# Editing a nanobody against a Brevundimonas KTSC domain-containing protein

The target, a KTSC domain-containing protein from Brevundimonas: MPSSVIRGFSYDEPKRRLRITFVSGDVYDYLDVPPMIFDGLRVAQSKGGFFASHIRERFTFERVSIALP

The starting nanobody binder, numbered sequentially rather than by an antibody scheme: QVQLQESGGGLVQAGGSLRLTCALSERTDGIEIMGWFRQPPGKEREFVASLLWSDGSAHYTDSVKGRFTISRDNAENTLYLQMNSLKTEDTAVYYCAALIRSRRNPSKLNEYWGQGTQVTVSS

The predicted pose of the binder on its target:
Amino acid sequence: MPSSVIRGFSYDEPKRRLRITFVSGDVYDYLDVPPMIFDGLRVAQSKGGFFASHIRERFTFERVSIALP
Amino acid sequence: QVQLQESGGGLVQAGGSLRLTCALSERTDGIEIMGWFRQPPGKEREFVASLLWSDGSAHYTDSVKGRFTISRDNAENTLYLQMNSLKTEDTAVYYCAALIRSRRNPSKLNEYWGQGTQVTVSS
Repeated sequence: MPSSVIRGFSYDEPKRRLRITFVSGDVYDYLDVPPMIFDGLRVAQSKGGFFASHIRERFTFERVSIALP
Repeated sequence: QVQLQESGGGLVQAGGSLRLTCALSERTDGIEIMGWFRQPPGKEREFVASLLWSDGSAHYTDSVKGRFTISRDNAENTLYLQMNSLKTEDTAVYYCAALIRSRRNPSKLNEYWGQGTQVTVSS
């Protein structure tokens, strides 16, 4: 279970893909995320609170697999 | 069926003001976020402002901070964008958007967009 504390995030608007990096080091891609959700996360006083309330169980996601050299 | 209708656009001289209105077609429970986007001539649609429904907090793109104010009416059926100190670069079609919880599945959000209203700022 990833931490609800967010280290960072990025958004690919054409693909509607929201990448969230948690302080645990876990990285998840959330799929089919409307732009307004990304903007809401950007403005939220509590990023973790917004994630838990508006993202966590509302969008399909993939855990990011990182290929090591 | 929820529909969004923008109004209040028009032609205004630089330095002037306009107030955009976005009406929901019916009283609607489950609004999560409403906001305004704009599409300048020949450019992609861009974020302008949003209002988080739970606590009323607002966010603005940097170019409109201090000049634009997003708000809602007491009945929560209408979203406003007060645009002051308008500049020619504010010329665009302005769109209202809403994310509303699905009645069938409240964990899902339905996305609604208005048809747009033209704002033209002349020098």

Every structure and binding outcome here is a prediction from a modeled interface, not a measurement.

## A98M

Q: The reference, meaning the best design so far, begins as the starting binder. Its CDR3 residue A98 only grazes target M36. In what direction, if any, would A98M move predicted binding?

A: Downward. The mutant has no reliable modeled pose, and the reference stays. Methionine is much longer than alanine and may not fit at the base of the loop.

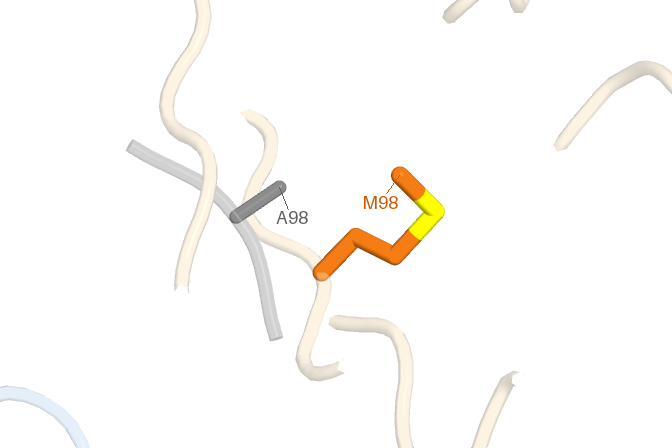
A98M, with no target residue near enough to draw; close-ups show old side chains in gray, new ones in orange and target residues in blue. The close-ups each come from a single predicted structure, whose polar contacts are dashed; the description keeps to bonds found in a majority of the models.

## L52V

Q: Binder L52, in CDR2, rests against target F50. Does L52V strengthen predicted binding?

A: Yes, it does, and this mutant becomes the reference. The pose shifts: V52 lies against target S53, and binder A97 reaches target M36. Binder E32 loses its hydrogen bond to target H54, while binder I33 and H59 leave target F50 and V43, respectively. The shorter side chain may let the binder settle into a better overall fit.

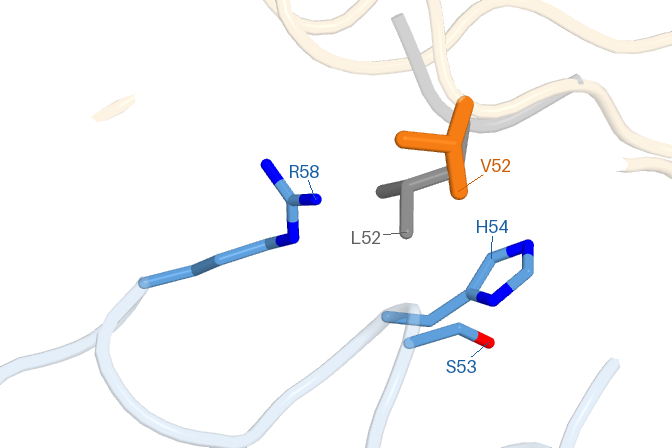
L52V with target S53, H54 and R58, the old binder overlaid on the new pose.

## S107A

Q: Binder S107, in CDR3, lightly brushes target T60. How would S107A change the modeled interaction?

A: It would weaken it. No convincing pose emerges, and the edit is dropped. So faint a contact hardly explains the result, though the serine hydroxyl may help shape the loop.

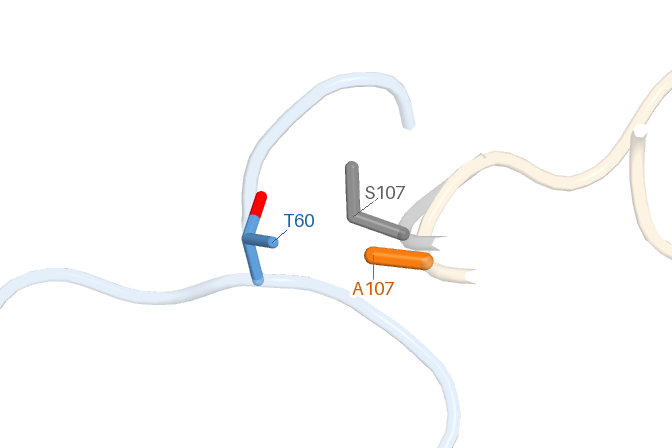
S107A beside target T60, overlaid on the reference pose.

## N110P

Q: Binder N110, in CDR3, has no lasting contact with the target. Is predicted binding impaired by N110P?

A: Not at all; it is enhanced, and N110P joins the reference. P110 makes no lasting contact either. Elsewhere, binder D62 now touches and hydrogen-bonds to target Q45, and binder K108 forms a salt bridge with target D32. Proline restricts the backbone, so it may hold CDR3 in a shape that suits the target.

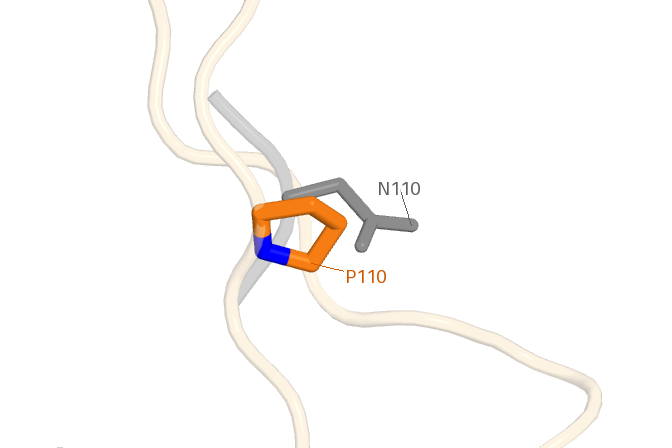
N110P, with no target residue near enough to draw.

## H59L and L99F

Q: Binder H59, in CDR2, lies against target F50 and H54. Binder L99, in CDR3, nestles against target P34, M36 and I37. Do H59L and L99F together improve predicted affinity?

A: No, predicted affinity drops sharply. The mutant lacks a reliable pose, and neither edit is kept. Leucine cannot offer histidine's hydrogen bonds, and phenylalanine may crowd the hydrophobic patch, but their effects cannot be separated here.

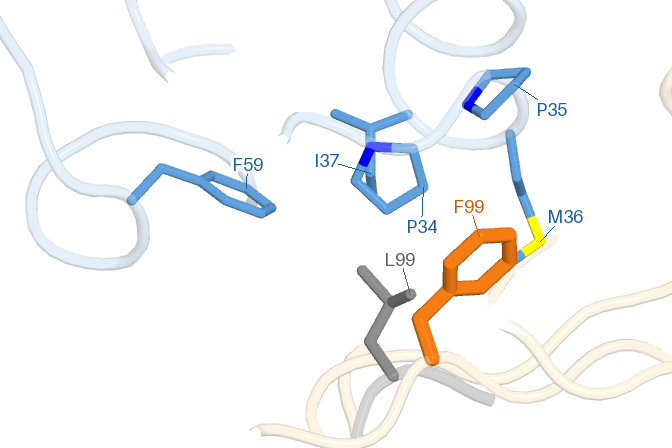
L99F with target P34, P35, M36, I37 and F59.

## E32D and S50G

Q: Binder E32, in CDR1, forms a salt bridge with target R58, and binder S50, in CDR2, hydrogen-bonds to target H54. Which way, if any, would E32D with S50G move predicted binding?

A: Steeply downward, with no dependable pose, so the reference stands. Aspartate keeps the negative charge but has less reach, while glycine removes the hydrogen-bonding hydroxyl. Either edit, or both, could be responsible.

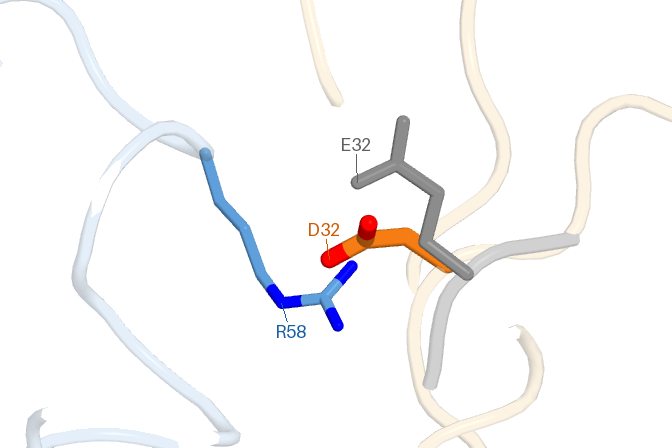
E32D beside target R58, overlaid on the reference pose.

## S50R

Q: Binder S50 uses its small polar side chain to hydrogen-bond to H54, on a target helix. Does S50R strengthen predicted binding?

A: No, predicted binding gets much weaker. The model cannot place the mutant with confidence, and serine stays. Arginine can donate hydrogen bonds, but it is probably too long to stand in for a small hydroxyl this close to the helix.

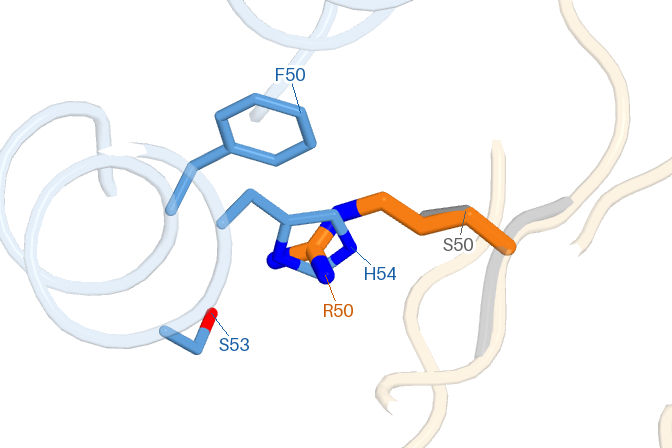
S50R with target F50, S53 and H54, overlaid on the reference pose.

## L109V

Q: Binder L109, in CDR3, leans on F59 in a target loop. How would L109V change the modeled interaction?

A: It would weaken it, so leucine is retained. V109 still touches target F59, so a lost partner is not the explanation. Valine is shorter and branches nearer the backbone, and it may cover the aromatic ring less well.

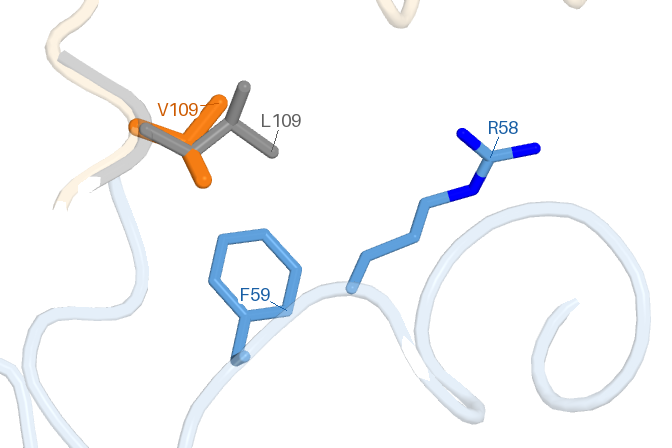
L109V with target R58 and F59.

## L99A

Q: Binder L99 sits against target P34, M36 and I37, where a loop runs into a helix. Is predicted binding impaired by L99A?

A: Yes, severely, and the reference is unchanged. A99 only skims target M36, and the pose shifts. Binder I33 moves from target H54 and R58 to M36 and I37, binder V52 meets target H54, and binder F47 leaves target G40. Alanine probably leaves the hydrophobic patch underfilled, and the rearrangement does not appear to compensate.

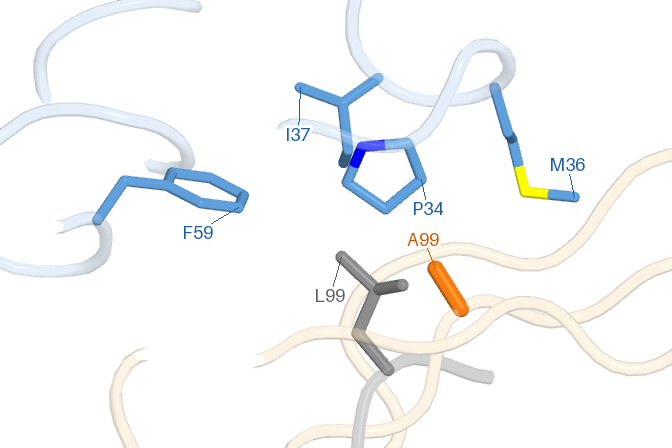
L99A with target P34, M36, I37 and F59.

## E111G

Q: Binder E111, in CDR3, forms a salt bridge with R16 on a target strand and rests on target P34. Does E111G improve predicted affinity?

A: No, predicted affinity falls a long way. No trustworthy pose is found, and the edit is discarded. Glycine offers neither a charge for the arginine nor a side chain for the proline, and its flexibility may also loosen CDR3.

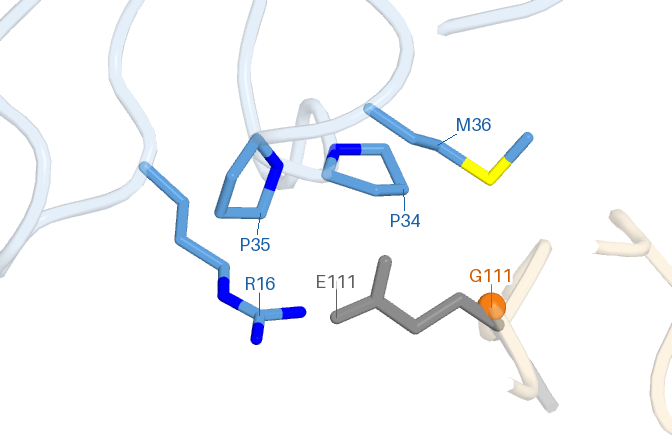
E111G with target R16, P34, P35 and M36.

## S50V and L99F

Q: Binder S50 hydrogen-bonds to target H54, and binder L99 contacts target P34, M36 and I37. In what direction, if any, would S50V with L99F move predicted binding?

A: Far downward. The pose is uncertain, and both edits are set aside. Valine is fairly small but has no hydroxyl, and phenylalanine is bulkier and flatter than leucine. Both mutants carrying L99F fare badly, but each has another edit, so its own effect remains unknown.

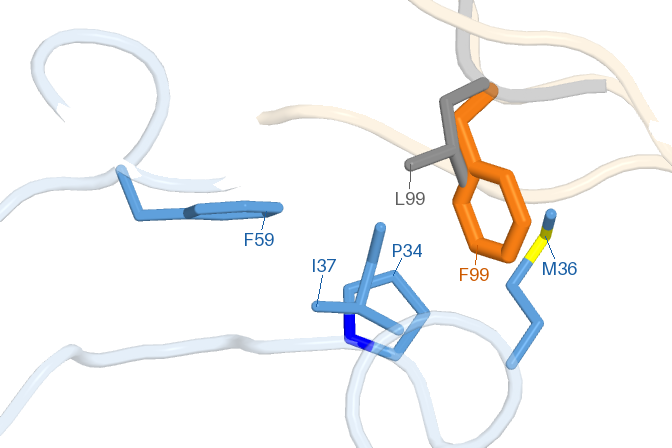
L99F with target P34, M36, I37 and F59, overlaid on the reference pose.

## V52T and S57V

Q: In the binder's CDR2, V52 touches target S53, while S57 has no consistent target contact. Do V52T and S57V together strengthen predicted binding?

A: Yes, they do, and both enter the reference. T52 contacts target S53 and H54, V57 rests on target S53, and binder H59 gains a hydrogen bond to that same serine. Threonine keeps valine's shape while adding a hydroxyl that may suit this polar stretch of helix, and V57 adds packing surface. Neither edit can take the credit alone.

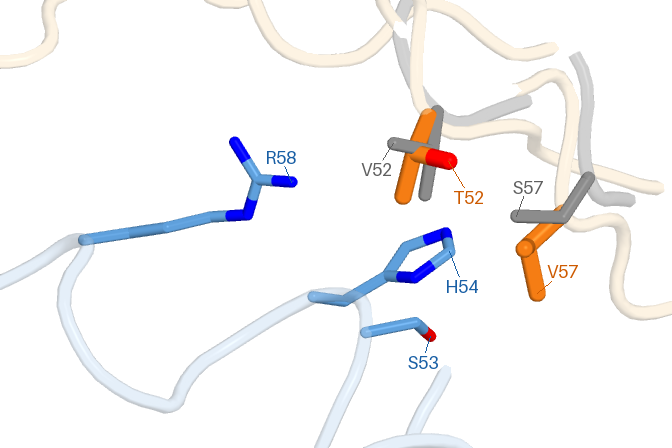
V52T and S57V with target S53, H54 and R58.

## H59N and R101D

Q: Binder H59 now lies against target G49 and F50 and hydrogen-bonds to target S53. Binder R101, in CDR3, hydrogen-bonds to the backbone of target R58. How would H59N with R101D change the modeled interaction?

A: It would weaken it greatly. The mutant has no credible pose and is not carried forward. Asparagine lacks histidine's ring for packing, and aspartate is short and cannot donate a hydrogen bond as arginine does. Either loss could matter.

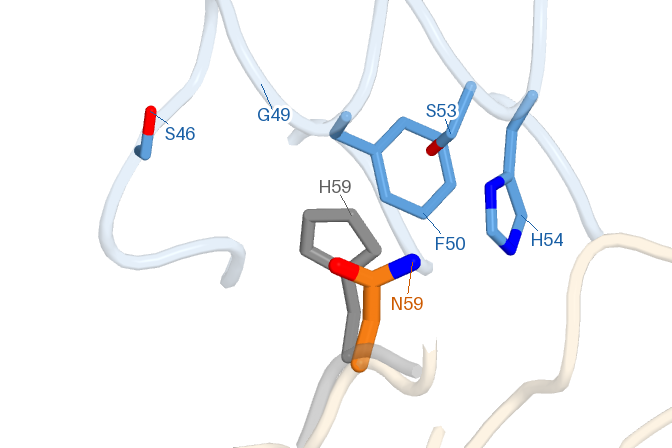
H59N with target S46, G49, F50, S53 and H54, overlaid on the reference pose.

## I100R

Q: Binder I100, in CDR3, makes no persistent contact with the target. Is predicted binding impaired by I100R?

A: No, it is enhanced, and the mutant becomes the reference. R100 has no persistent contact either, and binder T52 loses touch with target H54, so the contacts do not explain the gain. If this position faces water, a charged side chain may suit it better than a hydrophobic one.

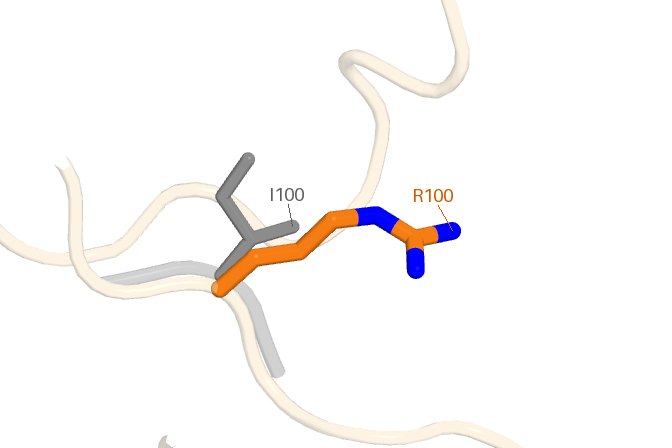
I100R, with no target residue near enough to draw.

## L99M

Q: Binder L99 still presses on target P34, M36 and I37. Does L99M improve predicted affinity?

A: No, predicted affinity drops substantially, and leucine stays. M99 keeps those partners and also reaches target F59, so the contacts alone do not account for the decline. The patch may need leucine's particular branched shape, which flexible, unbranched methionine cannot reproduce.

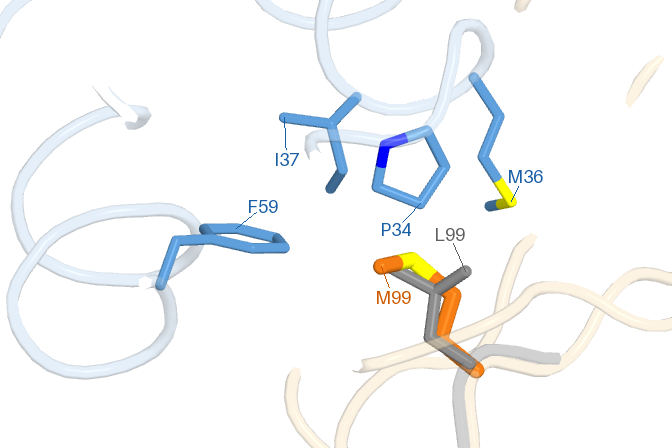
L99M with target P34, M36, I37 and F59.

## L99V

Q: Binder L99 covers the nonpolar surface of target P34, M36 and I37. Which way, if any, would L99V move predicted binding?

A: Sharply downward. No reliable pose is found, and the reference holds. Valine is branched and hydrophobic but probably too short. Together with the alanine and methionine mutants, this suggests that both length and shape matter here.

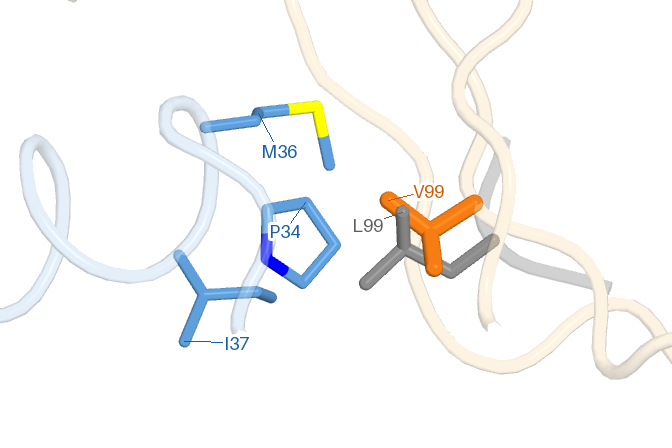
L99V with target P34, M36 and I37.

## R101Y

Q: Binder R101 hydrogen-bonds to the backbone of R58 in a target loop. Does R101Y strengthen predicted binding?

A: No, predicted binding gets far weaker, the pose becomes uncertain, and arginine is kept. Tyrosine can donate a hydrogen bond, but its rigid ring may not reach the backbone as flexible arginine does. The earlier mutant containing R101D is consistent with a need for a long, flexible donor.

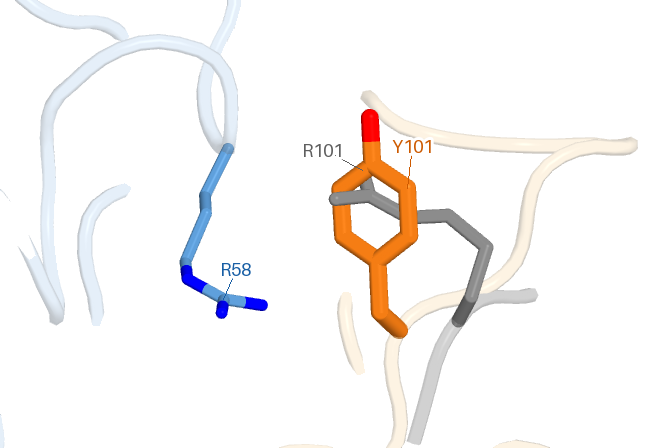
R101Y beside target R58.

## The best design

The best design carries L52T (by way of L52V), S57V, I100R and N110P. It has a confidently modeled interface and is predicted to bind far better than the starting binder.

Its sequence: QVQLQESGGGLVQAGGSLRLTCALSERTDGIEIMGWFRQPPGKEREFVASLTWSDGVAHYTDSVKGRFTISRDNAENTLYLQMNSLKTEDTAVYYCAALRRSRRNPSKLPEYWGQGTQVTVSS

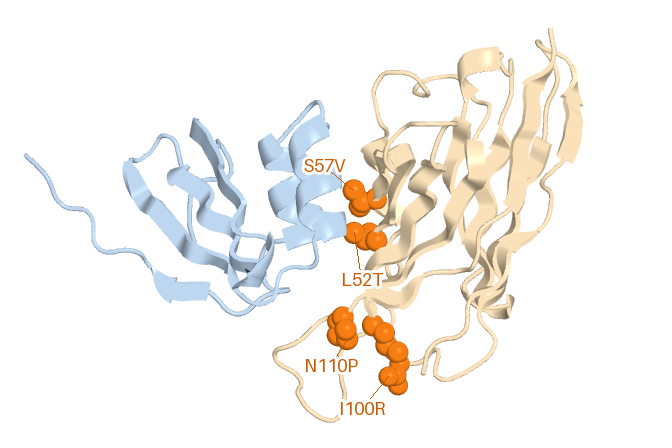
The final complex, with the target in pale blue, the binder in pale orange and side chains that differ from the start as orange spheres.

## What this target wants

The predictions favor a close hydrophobic fit over target P34, M36 and I37. Binder position 99 does best as leucine, with alanine, valine and methionine all predicted to be much worse. Binder F37, A97 and W113 also gather around target M36, and leucine is favored over valine at binder 109, against target F59.

Along the target helix bearing S53 and H54, the predictions favor compact CDR2 side chains: serine at binder 50, and threonine at 52 paired with valine at 57. Binder H59 supplies both packing and a hydrogen bond, although its replacements appear only alongside other edits.

The favored polar contacts use long side chains: binder E111 for target R16 and binder R101 for the backbone of target R58. Binder E32 also pairs with target R58, but is never edited alone. Binder I33, F47, D62, K65 and K108 contribute further contacts, with their preferences untested.

Without touching the target steadily, proline at binder 110 and arginine at 100 both improve predicted binding. The predictions argue against adding bulk at binder 50 or 98, replacing L99, shortening L109, or stripping the polar groups from S107 or E111, and they favor keeping arginine at 101.